Editing a minibinder against a thioesterase superfamily protein

The target is a thioesterase superfamily protein from Elusimicrobiota. Its site combines an exposed stretch of backbone with hydrophobic side chains bordered by charged ones.

Target sequence: MIQKSYFKQNPQDPKPLKYTIERQVRFDELDPLNIMWHGNYASFFEEGRVTLGDKYSIGYLDFFNHGINIPLKKFHVDYVLPLEFKQTYKIETLLYWNEAARLDFEFHIYNQKDELMTTGYSIHLMIDNVKGILVAKPAFFEKFCENWKKGQI

Starting binder, 67 residues: MSEKEKKAIKENLQDLFGASEEVAIIIVDKLQDMLDQKQEELKFDHGDYTYELKKKDGLIVLIITKR

Predicted complex (target, then binder):
Amino acid sequence: MIQKSYFKQNPQDPKPLKYTIERQVRFDELDPLNIMWHGNYASFFEEGRVTLGDKYSIGYLDFFNHGINIPLKKFHVDYVLPLEFKQTYKIETLLYWNEAARLDFEFHIYNQKDELMTTGYSIHLMIDNVKGILVAKPAFFEKFCENWKKGQI
Amino acid sequence: MSEKEKKAIKENLQDLFGASEEVAIIIVDKLQDMLDQKQEELKFDHGDYTYELKKKDGLIVLIITKR
Repeated sequence: MIQKSYFKQNPQDPKPLKYTIERQVRFDELDPLNIMWHGNYASFFEEGRVTLGDKYSIGYLDFFNHGINIPLKKFHVDYVLPLEFKQTYKIETLLYWNEAARLDFEFHIYNQKDELMTTGYSIHLMIDNVKGILVAKPAFFEKFCENWKKGQI
Repeated sequence: MSEKEKKAIKENLQDLFGASEEVAIIIVDKLQDMLDQKQEELKFDHGDYTYELKKKDGLIVLIITKR
């Protein structure tokens, strides 16, 4: 079964960045039905997002050190199959290309049999420390994007 | 700015900030004007809002204030 992505890919755009981590559901993350509580998926996505950002030096701290905050603007989760206690899951995080000053993250959670459990996305703004909305990519991120396009990341 | 970049900025203003297409086009045009004329800031009014484009610490930012 083919899942259509949440974000449009133009043929000229570089392929999305990908990074996969493994994570277990903890006992304190369960709901009364003994499956992962629907509100805890944000932490799974955040762990994937943070790890991808750190890998490429485009994480929250990297933006912050350039005077930029990247707050969450939109968030979405599709719950395909429930996550269970003590099971190990793969969290695949993708960062899609965009010409504007925003970050478009997509997430896939797979079980050990590579069955799709969850998909979702988060969209982040770029703002300065006062409340100005960035309308163009900051220089450090523009440089990263140039290297991404050339395959030199 | 390239036409690809202008389109992306316009679409972003509509998608994430709820600008009408008319307002998004005006903001992009004003941004291009600011860059072409090498200005560090540009303010304009439209409807109930004042829009300010600024170059600040190497960043290009938009500030929207209700009139």

All structures and binding effects here are computed predictions, not experimental findings. Each variant is made from the running best and compared with it. Edited residues belong to the binder, and the partners they contact belong to the target.

1. What follows from K4->Y in helix 1 and V61->H in strand 3? K4 forms salt bridges with target D13 and E99, while V61 rests against D128, G132, I133 and L134. The variant comes out behind in the prediction. Y4 trades the bridges for hydrogen bonds to N10 and D13. H61 hydrogen-bonds to D128 but leaves G132 and I133, perhaps fitting this loop less well than compact valine.

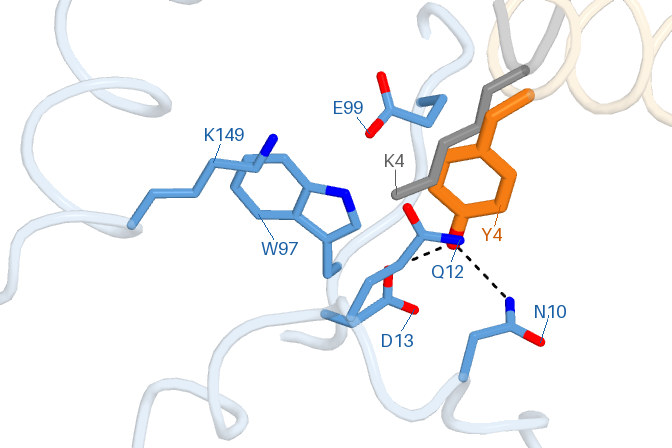
K4->Y near target N10, D13 and E99, with the old side chain gray, the new one orange and target residues blue. Here and below, any dashes link polar atoms that lie close in one sampled model; a bond that most other predictions lack is treated as absent in the text.

2. How do N12->D and L62->D fare? N12, in helix 1, hydrogen-bonds to target R102, and L62, in strand 3, pairs backbones with I133 and touches V135. The predicted effect is negative. D12 gains a salt bridge to R102, but D62 loses both partners, suggesting that charge suits this hydrophobic stretch poorly.

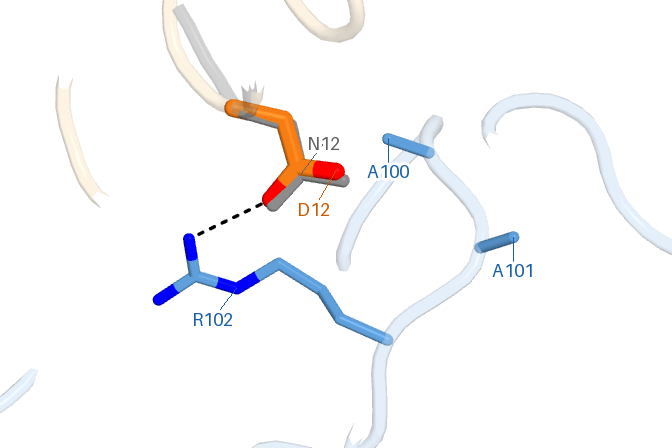
N12->D beside target A100, A101 and R102.

3. What about L16->D with V61->Y? From helix 1, L16 nestles among target K73, K74, R102, I123 and L125, while V61 lies on the loop around I133. This pair falls far behind in the prediction. D16 bridges to R102 but gives up K74 and I123, and Y61 loses I133. Burying a carboxylate among hydrophobic groups is probably costly.

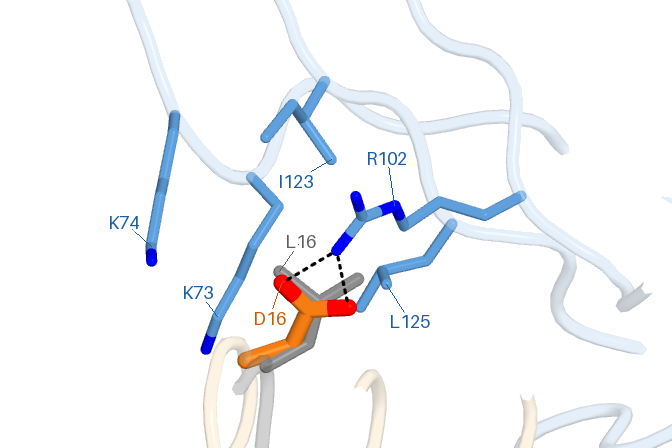
L16->D among target K73, K74, R102, I123 and L125.

4. Do I60->T and V61->F change things? In strand 3, I60 pairs backbones with target V135, and V61 contacts D128 and G132 through L134. Their predicted effect is negative. T60 preserves the pairing, whereas F61 loses I133 and binder K56 loses its bridge to D128. The ring may be too bulky here.

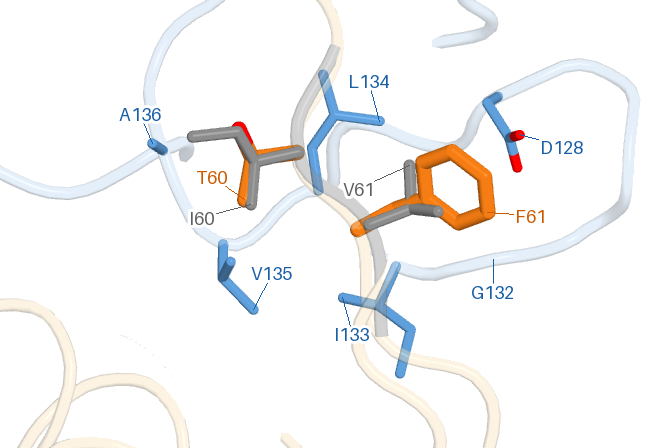
I60->T and V61->F with target D128 and G132 through A136.

5. Where do A8->V, L16->Y and L31->F lead? A8 touches target E99 and A100, L16 occupies the I123 and L125 patch, and L31 reaches V135 from helix 2. The prediction puts the variant far behind. Y16 and F31 keep most of their partners, but Y16 leaves R102 and V8 leaves E99. The larger side chains may together crowd the interface.

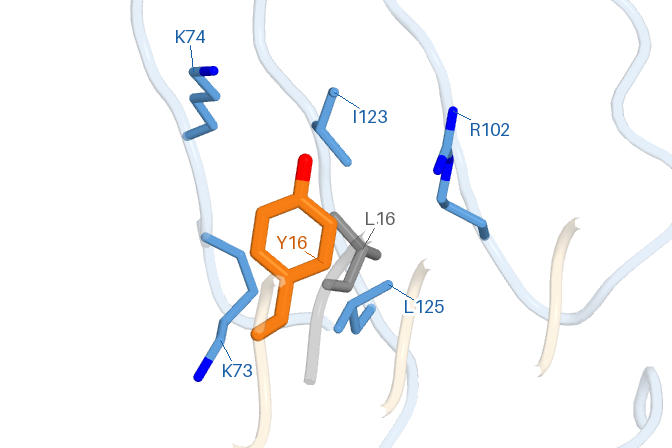
L16->Y among target K73, K74, R102, I123 and L125.

6. How does helix 1 take N12->F and F17->Y? N12 hydrogen-bonds to target R102, and F17 leans on L125 and I133. The predicted effect is negative. F12 spreads across A100, R102, L125 and I133, and Y17 keeps the old contacts. The added packing may not repay the lost hydrogen bond.

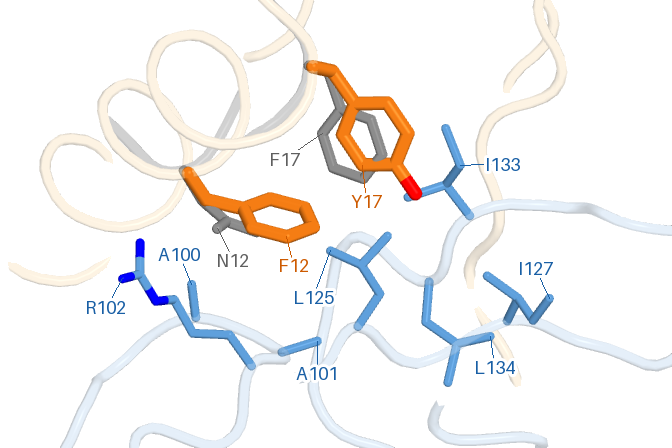
N12->F and F17->Y near target A100, R102, L125 and I133.

7. What happens with D15->N, L16->R and L31->P? D15 bridges to target K74 and R102, L16 covers I123 and L125, and L31 touches V135. The variant lands far behind in the prediction. It cannot be placed reliably, so its contacts are unknown. Arginine among positive target residues and proline within a helix are both plausible liabilities.

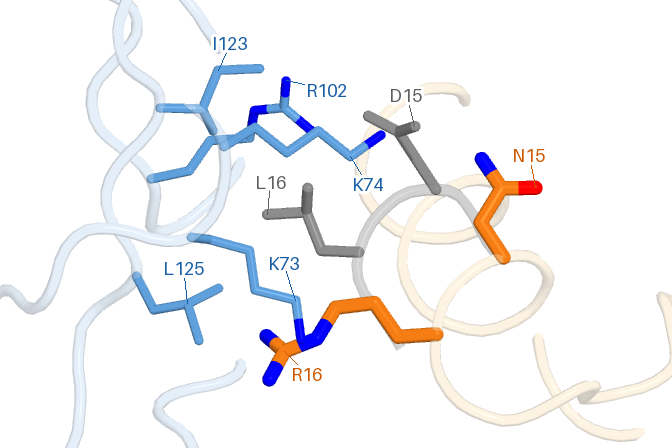
L16->R and D15->N, laid onto the earlier design's pose, near target K73, K74 and R102.

8. What do L16->I, L31->I and L59->Y bring? L16 sits on the I123 patch, L31 meets target V135, and L59, in strand 3, contacts I68, L134 and P138. Together they have a negative predicted effect. I16 loses I123 and a backbone hydrogen bond to K73, I31 keeps V135, and Y59 adds D128. These contacts do not single out a cause.

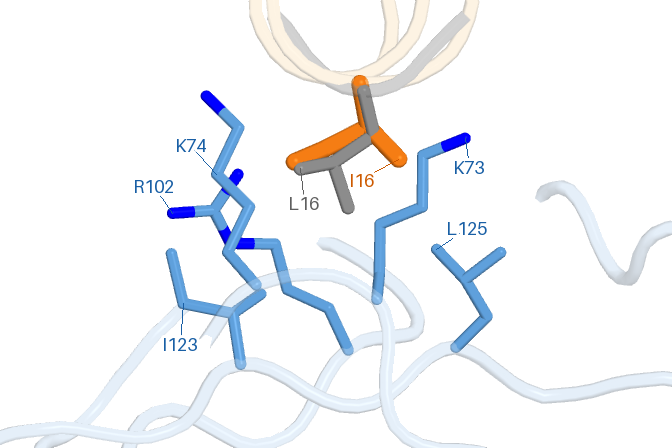
L16->I beside target K73, K74, R102, I123 and L125.

9. How do F17->L and K56->W compare with the running best? F17 touches target L125 and I133, while K56, in strand 2, bridges to D128. They come out behind in the prediction. L17 retains only I133, W56 lies against D128 and K131, and binder V61 loses L134. Tryptophan's bulk may disturb the neighboring strand's fit.

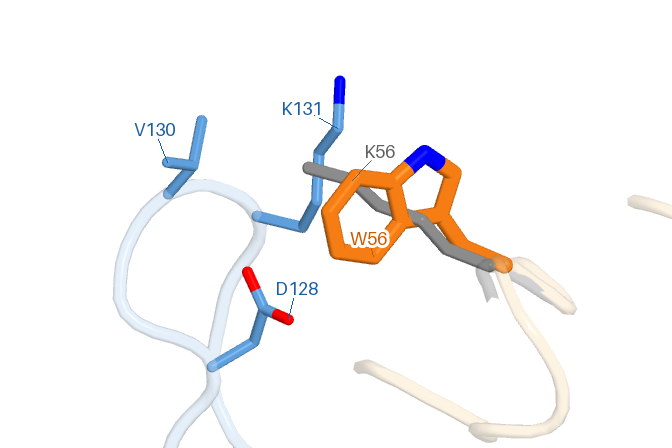
K56->W near target D128, V130 and K131.

10. What results from F17->V, I60->L and V61->G? The old residues meet target L125 and I133, V135, and the loop around G132, respectively. The predicted effect is negative. V17 keeps I133 and L60 keeps its backbone pairing, but G61 only grazes the loop. Glycine removes packing and probably loosens the strand.

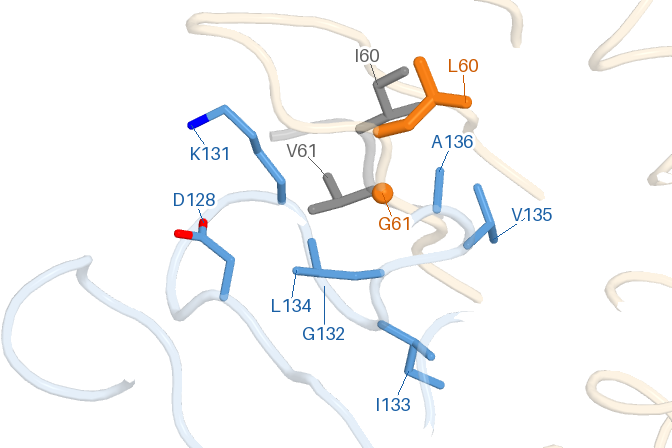
I60->L and V61->G with target D128 and K131 through A136.

11. What do two threonines, N12->T and I60->T, do? N12 touches target A100 and hydrogen-bonds to R102, and I60 pairs with V135. The variant comes out ahead in the prediction and becomes the running best. T12 both hydrogen-bonds to R102 and rests against it, while T60 holds V135. Small, branched, polar side chains may suit these spots, though neither edit is isolated. Binder D15 loses its bridges to K74 and R102, so these seem dispensable.

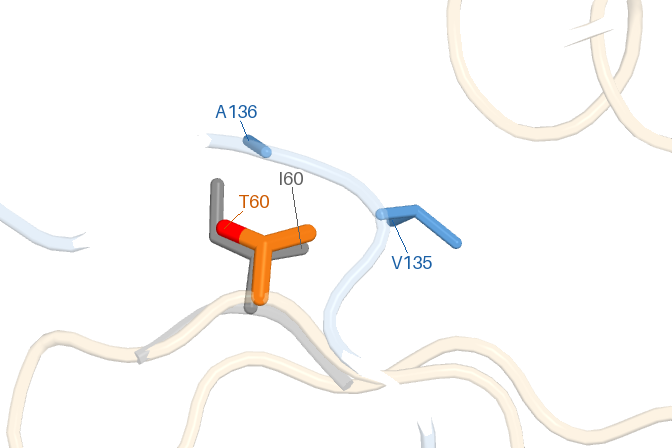
I60->T beside target V135 and A136.

12. How do E5->T, L16->I and F17->V play out in helix 1? E5 scarcely reaches target E99 and A136, L16 covers the I123 patch, and F17 meets L125 and I133. The predicted effect is positive, and all three edits carry forward. T5 hydrogen-bonds to E99, I16 contacts K73, K74, I123 and L125, and V17 keeps I133. Replacing an acid near E99 plausibly helps. I16 and V17 each appear in earlier variants that fall behind, so accompanying edits seem to matter.

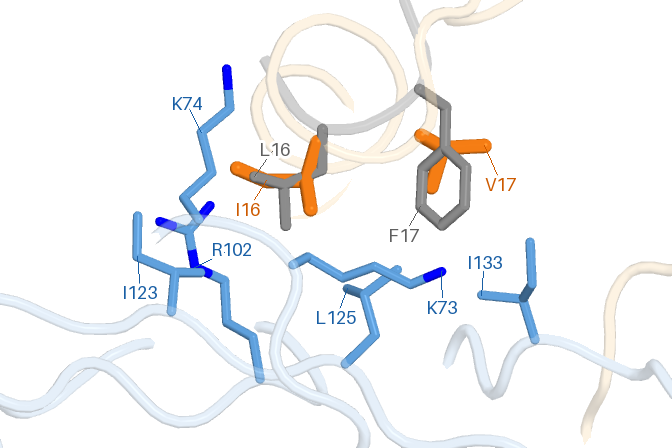
L16->I and F17->V near target K73, K74, I123, L125 and I133.

13. What comes of K4->Y with I64->L? K4 bridges to target D13 and E99, and I64, in strand 3, just brushes I133. The prediction is about level, so the running best stays. Y4 hydrogen-bonds to N10 and D13, possibly offsetting the lost bridges, and L64 finds no lasting partner. This points toward V61->H as the likelier cost in variant 1.

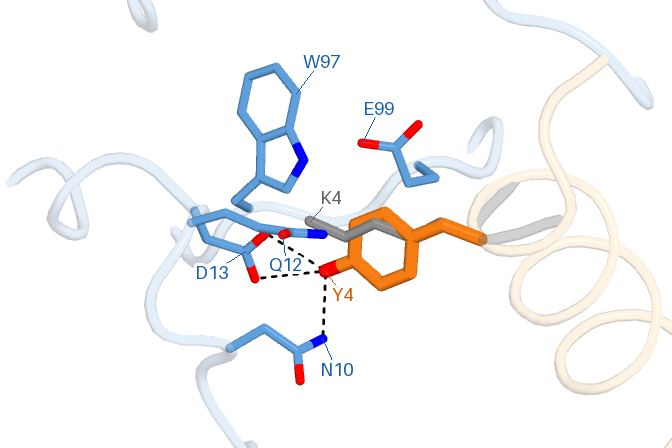
K4->Y beside target N10, Q12, D13, W97 and E99.

14. And K56->R with L62->N? K56 now only skims target D128 and V130, while L62 pairs backbones with I133. This variant comes out behind in the prediction. The binder shifts, R56 meets K131, and N62 loses the pairing. As with aspartate, a small polar residue at binder position 62 appears to unseat the strand.

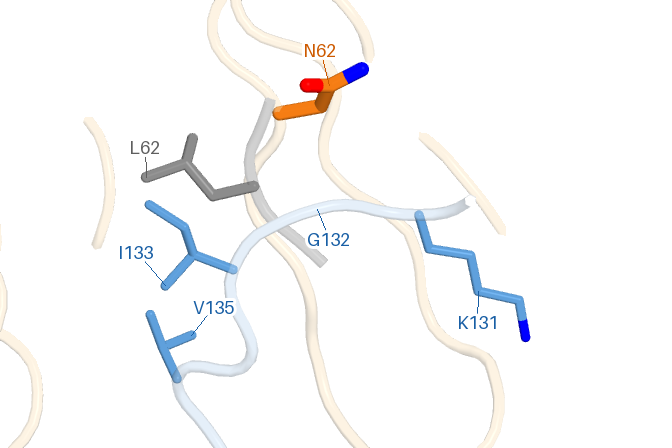
L62->N near target K131, G132, I133 and V135.

15. Do K4->R and L62->I make a difference? K4 bridges to target D13 and E99, and L62 bonds to the backbone of I133. The prediction is essentially unchanged, and neither edit is kept. R4 retains both bridges and adds a hydrogen bond to Q12. I62 keeps the pairing and touches I133 and V135. Similar chemistry probably explains the similar result.

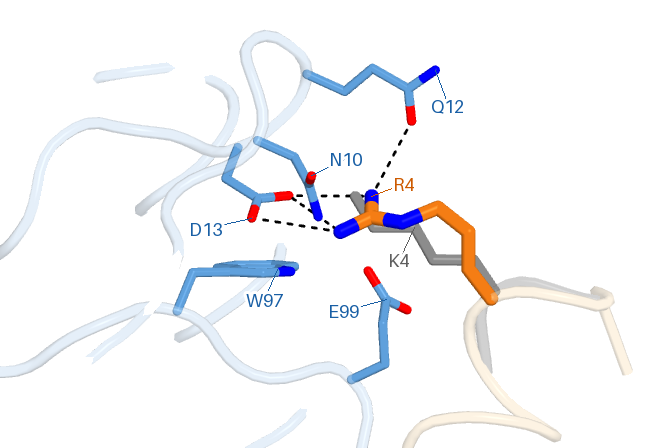
K4->R beside target N10, Q12, D13, W97 and E99.

16. Where do K4->N, T60->D and L62->Y leave the design? K4 bridges to target D13 and E99, while T60 and L62 pair with V135 and I133. The predicted effect is strongly negative. Both backbone pairings survive, but N4 loses the bridges, D60's packing moves to A136, and binder V61 loses I133. Lost charge pairing and a poorer strand fit may add up.

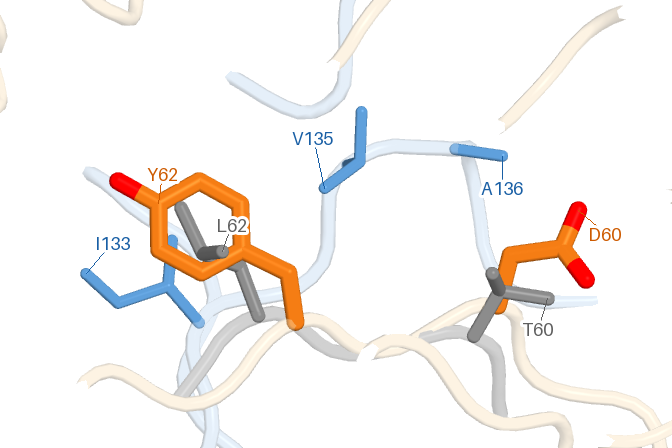
T60->D and L62->Y with target I133, V135 and A136.

17. What is the effect of T12->R and L62->W? T12 hydrogen-bonds to target R102, and L62 pairs with I133. The variant ends up far behind in the prediction. No dependable arrangement emerges, so contacts cannot explain it. R12 may repel R102, and tryptophan may be too large for the strand's position.

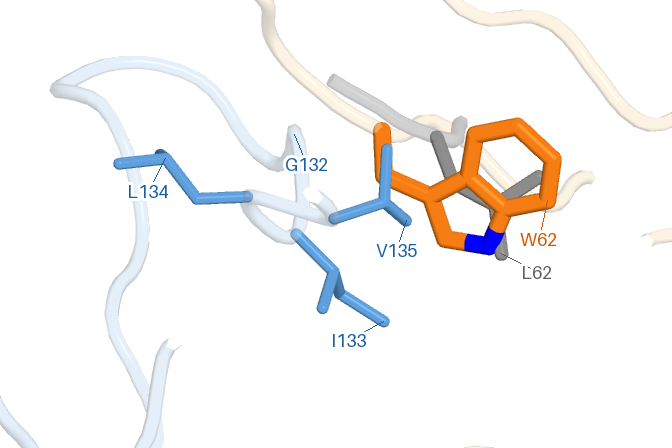
L62->W, laid onto the earlier design's pose, near target G132 through V135.

The best design overall is variant 12, which carries E5->T, N12->T, L16->I, F17->V and I60->T. It comes out ahead of the start in the prediction, and its interface is confidently modelled.

Final sequence: MSEKTKKAIKETLQDIVGASEEVAIIIVDKLQDMLDQKQEELKFDHGDYTYELKKKDGLTVLIITKR

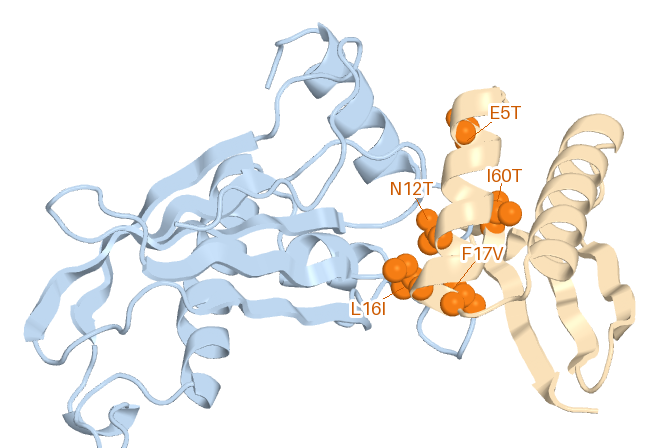
The final complex, with the target pale blue, the binder pale orange and side chains that differ from the start as orange spheres.

The predictions favor a binder whose strand 3 pairs with the backbone of target V135 and I133 through positions 60 and 62. Along that strand they favor leucine at 59, threonine at 60, compact valine at 61, and leucine or isoleucine at 62. Binder L31 also rests on target V135 from helix 2.

In helix 1, they favor an aliphatic residue at 16 against target I123 and L125, a small hydrogen-bonding residue at 12 facing R102, and threonine at 5 beside E99. Valine at 17 suffices in that setting, and position 4 accepts lysine, arginine or tyrosine reaching target D13.

Because edits come in groups, the cautions are inferences. The predictions disfavor charge or an aromatic ring at binder position 16, rings or glycine at 61, small polar or aromatic residues at 62, and large residues at 12. Extra contacts alone do not ensure better predicted binding.